Designing a nanobody against the antitoxin HigA

The target is HigA, a helix-turn-helix regulator and antitoxin from Alphaproteobacteria: MKPIRTEADYDAAMEEVATLWGARSGTPKGDRLDVLATLIDVYEAKHHAMDAPDPIEAIKFRMEQQGMTRKDLEDIIGTRTRIAEVFNRKRGLSIDMIRRLHDRLGISAEVLIRPSRKEAA

The starting binder is a 124-residue nanobody: QVQLVESGGGLVQAGDSLRLACAASGITYNPYFTGWFRQAPGKEREYIARINISDSKTYYADSVKGRYTISRDNAKNTAYLQMNSLKPEDTANYYCAALHLVLIGGKPKFVDYWGQGTQVTVSS

In silico complex, binder last:
Amino acid sequence: MKPIRTEADYDAAMEEVATLWGARSGTPKGDRLDVLATLIDVYEAKHHAMDAPDPIEAIKFRMEQQGMTRKDLEDIIGTRTRIAEVFNRKRGLSIDMIRRLHDRLGISAEVLIRPSRKEAA
Amino acid sequence: QVQLVESGGGLVQAGDSLRLACAASGITYNPYFTGWFRQAPGKEREYIARINISDSKTYYADSVKGRYTISRDNAKNTAYLQMNSLKPEDTANYYCAALHLVLIGGKPKFVDYWGQGTQVTVSS
């Protein structure tokens, strides 16, 4: 199984997924789909999160891709109140939060250290 | 939960056209693929068409290429399969499907969602 390093590698991986589409779980083809899911998720987390305008949008993007809720962030950011403050841009990301977001969601540290977008709220 | 409902199947004569629709509900995220599979009695399920949501690239199995066209209306979360020049060999139960990537137990997995199927019967 070749790692995904370039957009061409990513496109080839997506074509392989398309070729295997319909495979049953627990079969060799299904096992290959599971491996591809991991490789594609890592690539998307690195490369497509870079397109977000600020760290909060990058976090939301990864949550959306992974079907995560704010409850899933409790082990990463903290209490529900802390999560709300971060998402409302009332509280910045600590170094520990950045480390956990990077480790658990695959978001580049470069993205997570960007200034938050200053909105009318 | 994502639900897919097919419609538009029926009994037609060889040479006729038919348009299937696949309406999706409960979608929170766009799938990677929407596509169509068919299964004739006593045969394995056949993967016949796909549309990639991000770039609209399409795939068709050789058995239907040139006769079938897949399309999608993103505003309605509905995919369509236009089937032209139908042959008796096209008789099958037609299923729409969508491929998503979700996090299960902390690990990314591809998850398929399937409709219940709509029967297409082509008489000679």
């Amino acid at each position: 199984m070749k790692p995904i390093r370039t957009e061409a590698d990513y496109d080839a991986a997506m074509e392989e997924v398309a070729t295997l589409w319909g495979a049953r779980s627990g079969t060799p083809k299904g096992d290959r789909l599971d491996v591809l899911a991991t490789l594609i998720d890592v690539y998307e987390a690195k490369h497509h999160a870079m397109d977000a305008p600020d760290p909060i949008e990058a976090i939301k993007f990864r949550m959306e891709q992974q079907g995560m809720t704010r409850k899933d962030l409790e082990d990463i950011i903290g209490t529900r109140t802390r999560i709300a403050e971060v998402f409302n841009r009332k509280r910045g990301l600590s170094i520990d939060m950045i480390r956990r977001l990077h480790d658990r969601l695959g978001i580049s540290a470069e993205v997570l250290i960007r200034p938050s977008r200053k909105e009318a709220a | 939960q994502v639900q897919l409902v097919e419609s538009g199947g029926g009994l037609v004569q060889a040479g006729d056209s038919l348009r299937l629709a696949c309406a999706a509900s409960g979608i929170t995220y766009n799938p990677y693929f929407t596509g169509w599979f068919r299964q004739a009695p006593g045969k394995e399920r056949e993967y016949i068409a796909r549309i990639n949501i991000s770039d609209s690239k399409t795939y068709y199995a050789d058995s239907v290429k040139g006769r079938y066209t897949i399309s999608r209306d993103n505003a309605k979360n509905t995919a369509y399969l236009q089937m032209n020049s139908l042959k008796p060999e096209d008789t099958a139960n037609y299923y729409c499907a969508a491929l998503h990537l979700v996090l299960i137990g902390g690990k990314p997995k591809f998850v398929d969602y399937w409709g219940q199927g709509t029967q297409v019967t082509v008489s000679s």

The site is mostly helical. Target M14, V17, A18, W21, L33, A37 and I40 form a hydrophobic patch, bordered by the acidic D11, E15, D34, D41 and E44. At the start, binder F33, F37, Y47, A97 and L99 gather around target W21, while the binder's CDR3 loop lies along the target helix carrying A37.

All structures here are computed, as is every verdict on binding; nothing is measured. Numbering runs sequentially along each chain, not by an antibody scheme, and every swap is in the binder.

What do Y32R and F33I, both in CDR1, do to the bound state? They are predicted to stabilise it. Binder Y32 hydrogen-bonds to target E44, whereas R32 forms a salt bridge with it, still touches target M14 and adds a hydrogen bond to the backbone of target Q65. The smaller I33 gives up target M14 but keeps V17, A18 and W21. The charge pairing plausibly helps, though neither swap can take sole credit. This mutant becomes the running best.

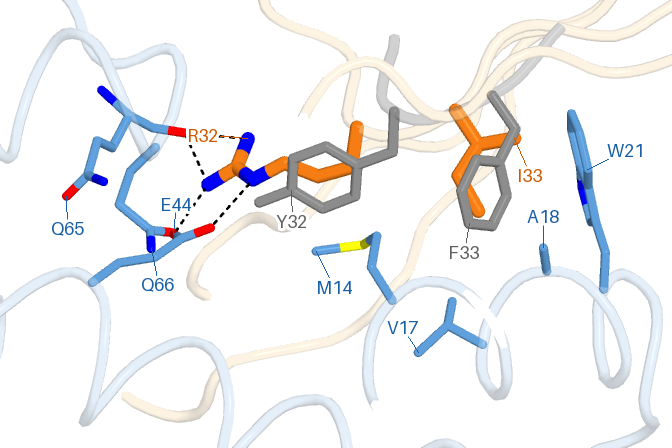
Y32R and F33I, with old side chains gray, new ones orange, and target residues including M14, W21, E44 and Q65 blue. Only one of the repeated predictions is pictured each time, with dashes for its possible hydrogen bonds; a bond that most other predictions lack is treated as absent in the text.

Would you keep N30R or drop it? Drop it; predicted binding suffers. In CDR1, binder N30 hydrogen-bonds to the backbone of target E64, while the arginine finds no lasting partner. Losing that bond may explain the cost, along with the loss of another between binder N52 and target E15.

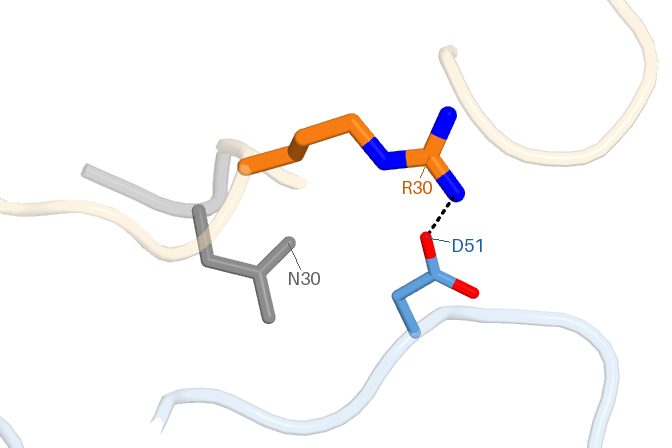
N30R near target D51, with the old binder overlaid on the new pose.

How should R32V with T34V compare with the running best? Binding is likely impaired. The short, neutral V32 only grazes target M14 and E44, forfeiting the arginine's salt bridge and backbone hydrogen bond. Binder position 34 hardly reaches target W21 in either form, so position 32 is the likelier cause.

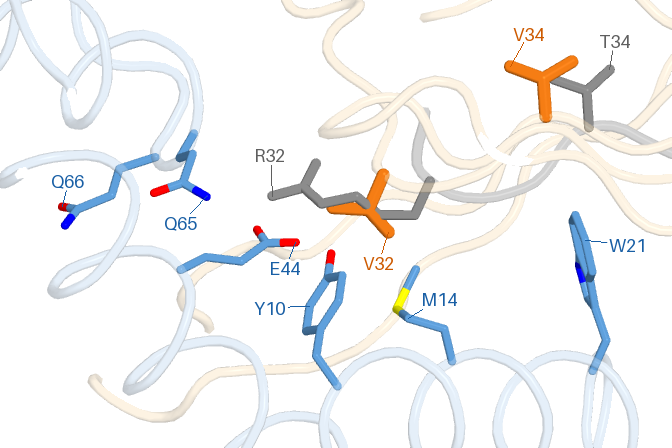
R32V and T34V with target M14, W21, E44 and Q65.

How do I33W and F110Y affect the complex? It is predicted to be greatly destabilised. No reliable pose emerges, so the new contacts are unknown. Binder I33 sits against target V17, A18 and W21, and binder F110 against target V17, L33, A37 and I40. A bulky indole or an added hydroxyl may fit these hydrophobic spots poorly.

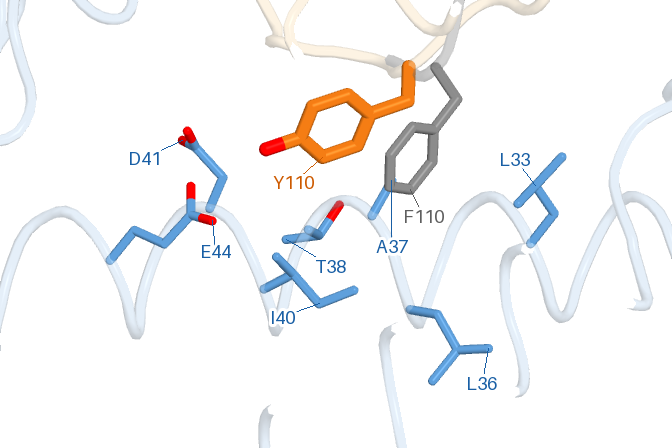
F110Y beside target L33, A37 and I40.

Is T34I with G35P worth keeping? No; predicted binding falls sharply, and the binder cannot be placed with confidence. Both original CDR1 residues only brush target W21, so direct contacts explain little. Replacing flexible glycine with proline may distort the nanobody's own backbone.

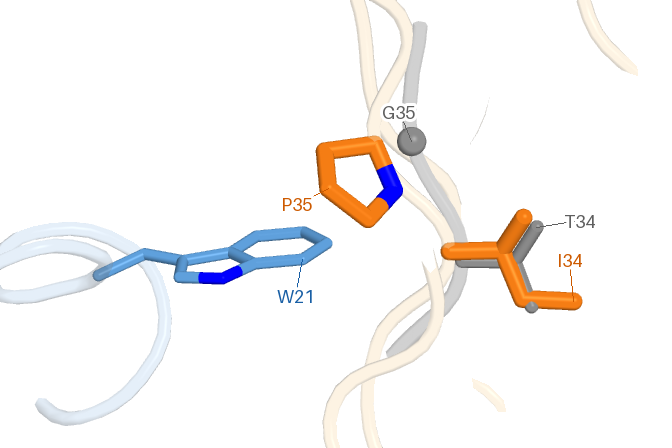
T34I and G35P near target W21, with the mutant overlaid on the earlier pose.

What should we expect from L103R? Binding is likely comparable to the running best. In CDR3, binder L103 touches target Q66 and hydrogen-bonds to it through the backbone. Arginine loses that bond but gains a salt bridge to target D41, contact with target L105 and hydrogen bonds to the backbone of target D103 and R104. It also approaches the positive target R62, which may offset the gains. Leucine stays.

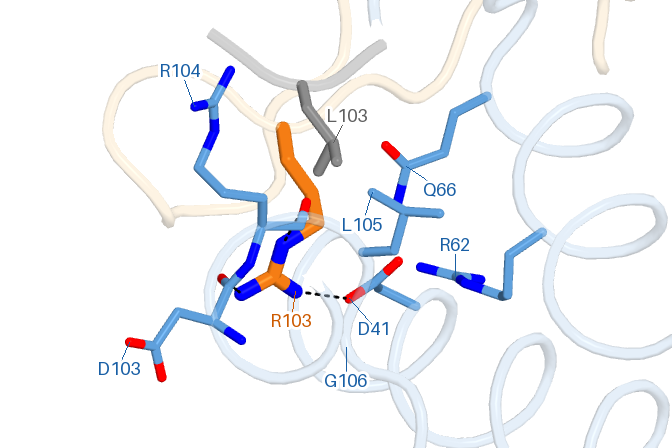
L103R among target D41, R62, Q66, D103, R104 and L105.

What happens to the bound state with R50L and K109Y? It is strongly destabilised in the prediction. Binder R50, in CDR2, pairs with target E15, and binder K109, in CDR3, with target D34. Afterwards, L50 rests against target A18 and W21, Y109 lies against target D34, and the pose moves. Neutral contacts seem a poor substitute for these salt bridges, though the two losses cannot be separated.

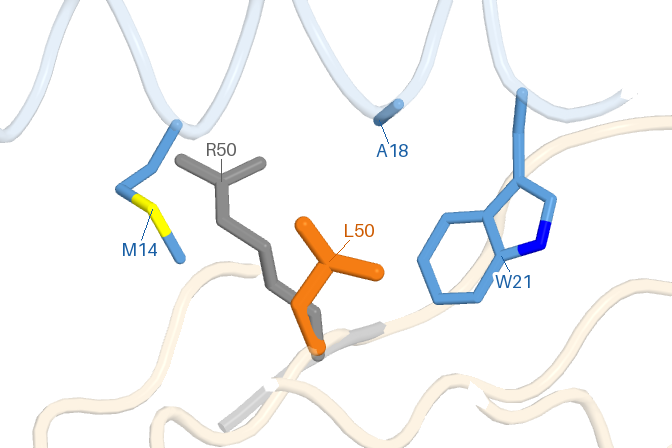
R50L near target M14, A18 and W21, with the old binder overlaid on the new pose.

Should R50G with F110L stay or go? It goes; modelled binding is much weaker. Glycine has no side chain to reach target E15 or A18, and L110 keeps target V17 and A37 but loses L33 and I40. The binder shifts too, perhaps because two separate parts of the interface lose support together.

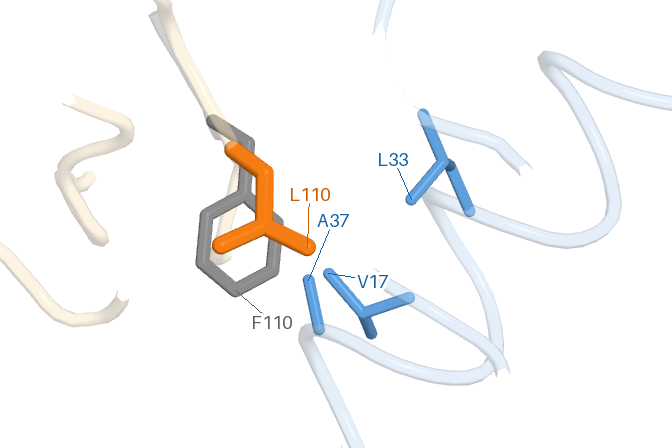
F110L near target V17, L33 and A37, with the old binder overlaid on the new pose.

Where does T34F with P108Y stand against the running best? Binding is likely far poorer. Binder P108, in CDR3, nestles against target A37, T38 and D41, of which tyrosine retains only D41. F34, despite its size, still scarcely meets target W21. The pose changes, separating binder R32 from target M14 and binder I33 from target A18. Either new ring could be responsible.

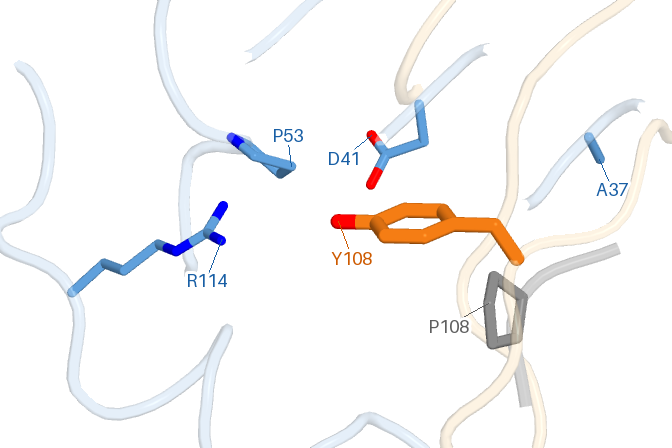
P108Y near target A37 and D41, with the old binder overlaid on the new pose.

How does the complex respond to S54R and K109R? Its predicted stability is about the same. Binder S54, in CDR2, hydrogen-bonds to target D11, while R54 pairs with target E7 and touches target H48. R109 preserves the salt bridge to target D34. The binder resettles, gaining some contacts and losing others in what looks like an even trade. Neither swap is carried forward.

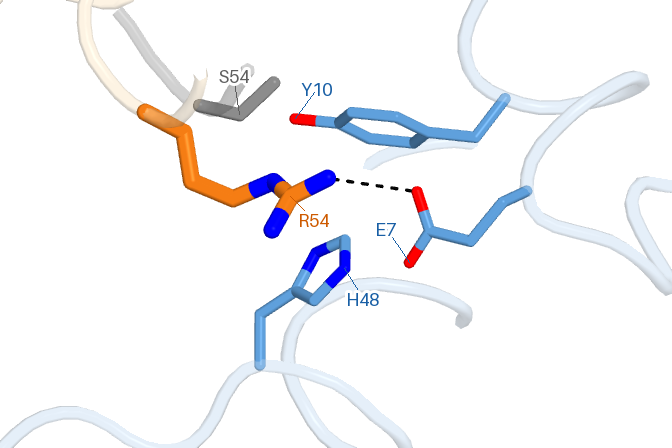
S54R near target E7, Y10 and H48, with the old binder overlaid on the new pose.

Would you keep N30R paired with D112E? No; computed binding weakens. Binder position 30 trades its hydrogen bond to the backbone of target E64 for a salt bridge with the side chain. In CDR3, the longer E112 still touches target W21, but its hydrogen bond moves from there to the backbone of target G22. The new bonds may be worth less than the old.

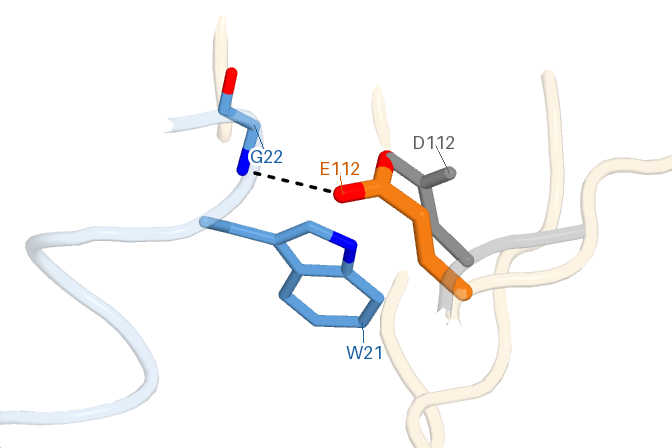
D112E beside target W21 and G22.

What is the outlook for R50E with L99P? Binding is likely severely impaired, and there is no trustworthy pose to inspect. R50E puts a negative charge where the binder pairs with target E15, while L99P replaces a CDR3 side chain touching target W21 and constrains the backbone. Either could do the damage.

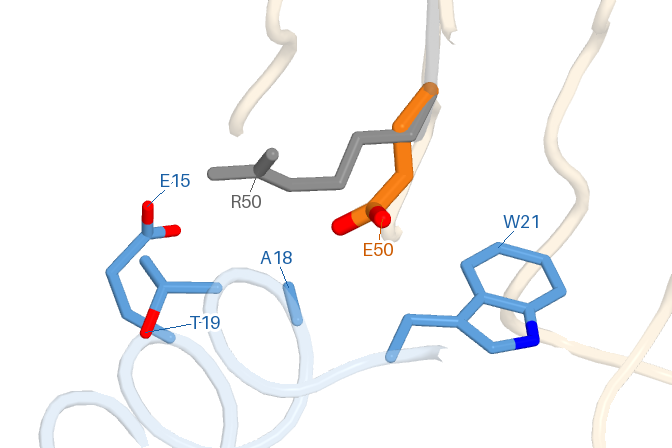
R50E near target E15, A18 and W21, with the mutant overlaid on the earlier pose.

What does R32D alone do to the bound state? It is predicted to destabilise it greatly. The arginine's interactions with target M14, E44 and Q65 disappear, and a negative charge now sits near target E44. Binder I33 and R50 also lose hold of target A18. Repulsion probably explains why this fares worse than the mutant carrying neutral valine here.

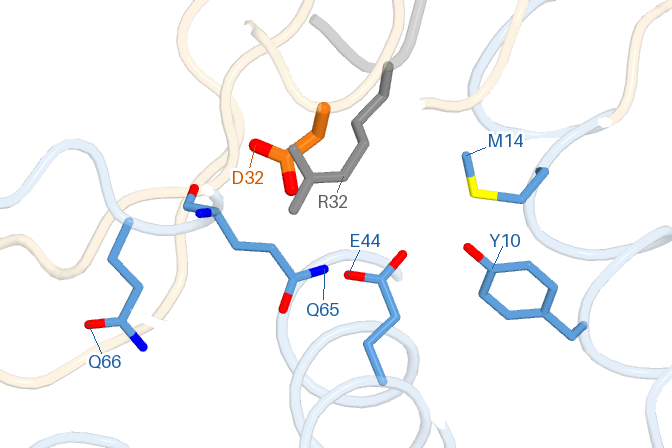
R32D with target M14, E44 and Q65.

Would you keep N52I or drop it? Keep it; predicted binding improves. Binder N52, in CDR2, hydrogen-bonds to target E15, whereas isoleucine lies across target M14, E15 and A18. Target E15 also changes its salt-bridge partner from binder R50 to K57, although binder D55 now brings a negative charge close to it. Covering this partly hydrophobic helix face seems worth more than the hydrogen bond. N52I joins Y32R and F33I in the running best.

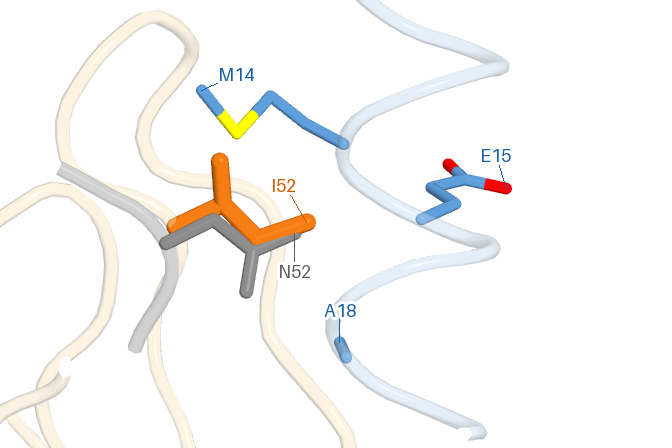
N52I against target M14, E15 and A18.

How should N30R with K109R compare with this running best? Binding is likely similar. Binder N30 now only skims target E64 and Q65, so it may have little to lose. R30 touches the like-charged target R117, and R109 maintains the salt bridge to target D34. The running best is unchanged.

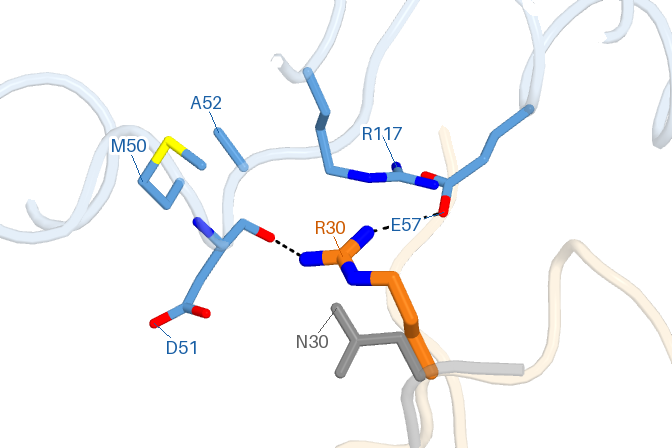
N30R near target D51, E57 and R117, with the old binder overlaid on the new pose.

How do N30D and R32P affect the bound state? They are predicted to destabilise it. D30 turns a marginal contact into no stable one. P32 still touches target M14 but cannot form arginine's bonds to target E44 and Q65, which is probably the larger loss.

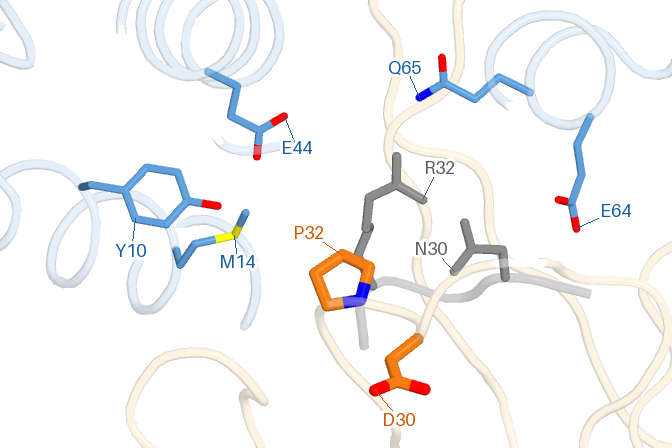
N30D and R32P with target M14, E44, E64 and Q65.

Should N30R with L103S stay or go? Either would do; predicted binding hardly shifts. R30 has no settled partner, and the small S103 gives up most of leucine's contact with target Q66. Both positions appear to contribute little in this design, and neither swap is carried forward.

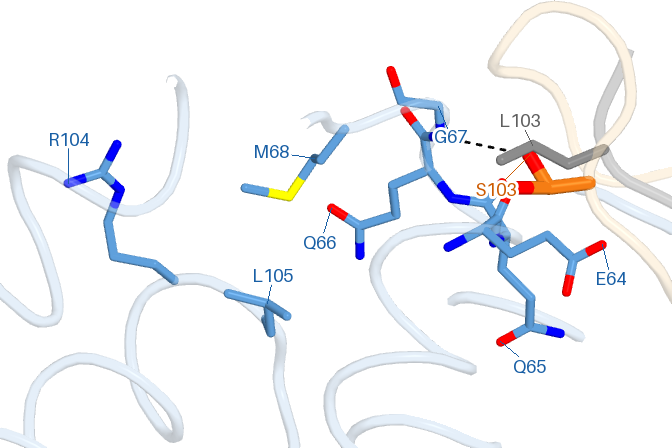
L103S near target Q66, R104 and L105.

What is expected of R32Y with F110L? Binding is likely weaker than in the running best. The restored tyrosine touches target M14, I40 and E44, but offers E44 a hydrogen bond in place of a salt bridge and loses the bond to target Q65. L110 keeps target V17, L33 and A37 but falls short of I40. Both swaps may contribute.

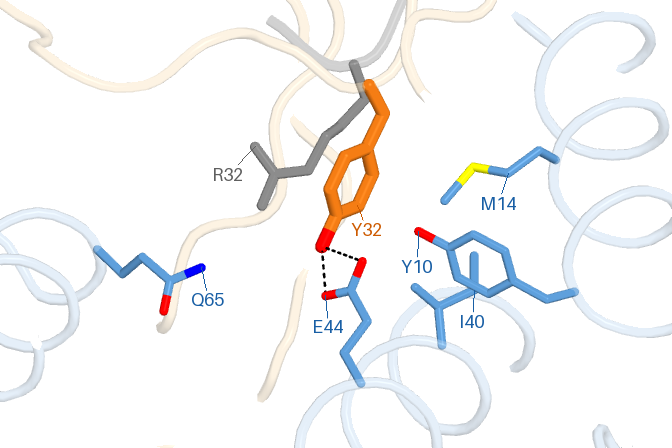
R32Y with target M14, I40, E44 and Q65.

The best design overall carries Y32R, F33I and N52I: QVQLVESGGGLVQAGDSLRLACAASGITYNPRITGWFRQAPGKEREYIARIIISDSKTYYADSVKGRYTISRDNAKNTAYLQMNSLKPEDTANYYCAALHLVLIGGKPKFVDYWGQGTQVTVSS

It is predicted to bind far better than the starting nanobody, with moderate confidence in the modelled interface.

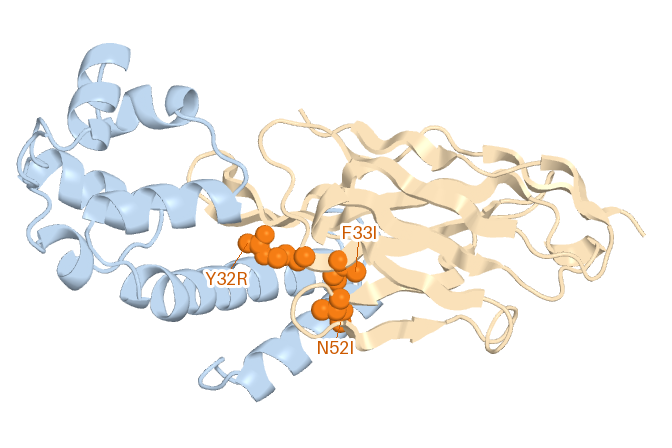
The final complex, with the target pale blue, the binder pale orange, and the Y32R, F33I and N52I side chains as orange spheres.

So what does HigA want from a binder? The predictions favor hydrophobic side chains over its central patch: isoleucine at binder position 52 against target M14, E15 and A18, with binder I33, F37, Y47, A97 and L99 around target W21. Of these, only I52 has a single swap demonstrating its predicted benefit. Binder L101, P108 and F110 cover the target helix around A37. Every mutant replacing F110 fares worse, though each carries a second swap.

Around the acidic rim, the predictions favor well-placed positive charges. The clearest is binder R32 facing target E44, supported by lysine or arginine at binder 109 facing target D34, and binder R50 or K57 beside target E15. Extra arginines at binder positions 30, 54 and 103 bring no predicted gain.

Above all, the predictions argue against an acid at binder position 32. With less certainty, because the swaps come in pairs, they also disfavor removing binder R50, placing tryptophan at 33 or aromatic rings at 34 and 108, and introducing proline at 32, 35 or 99.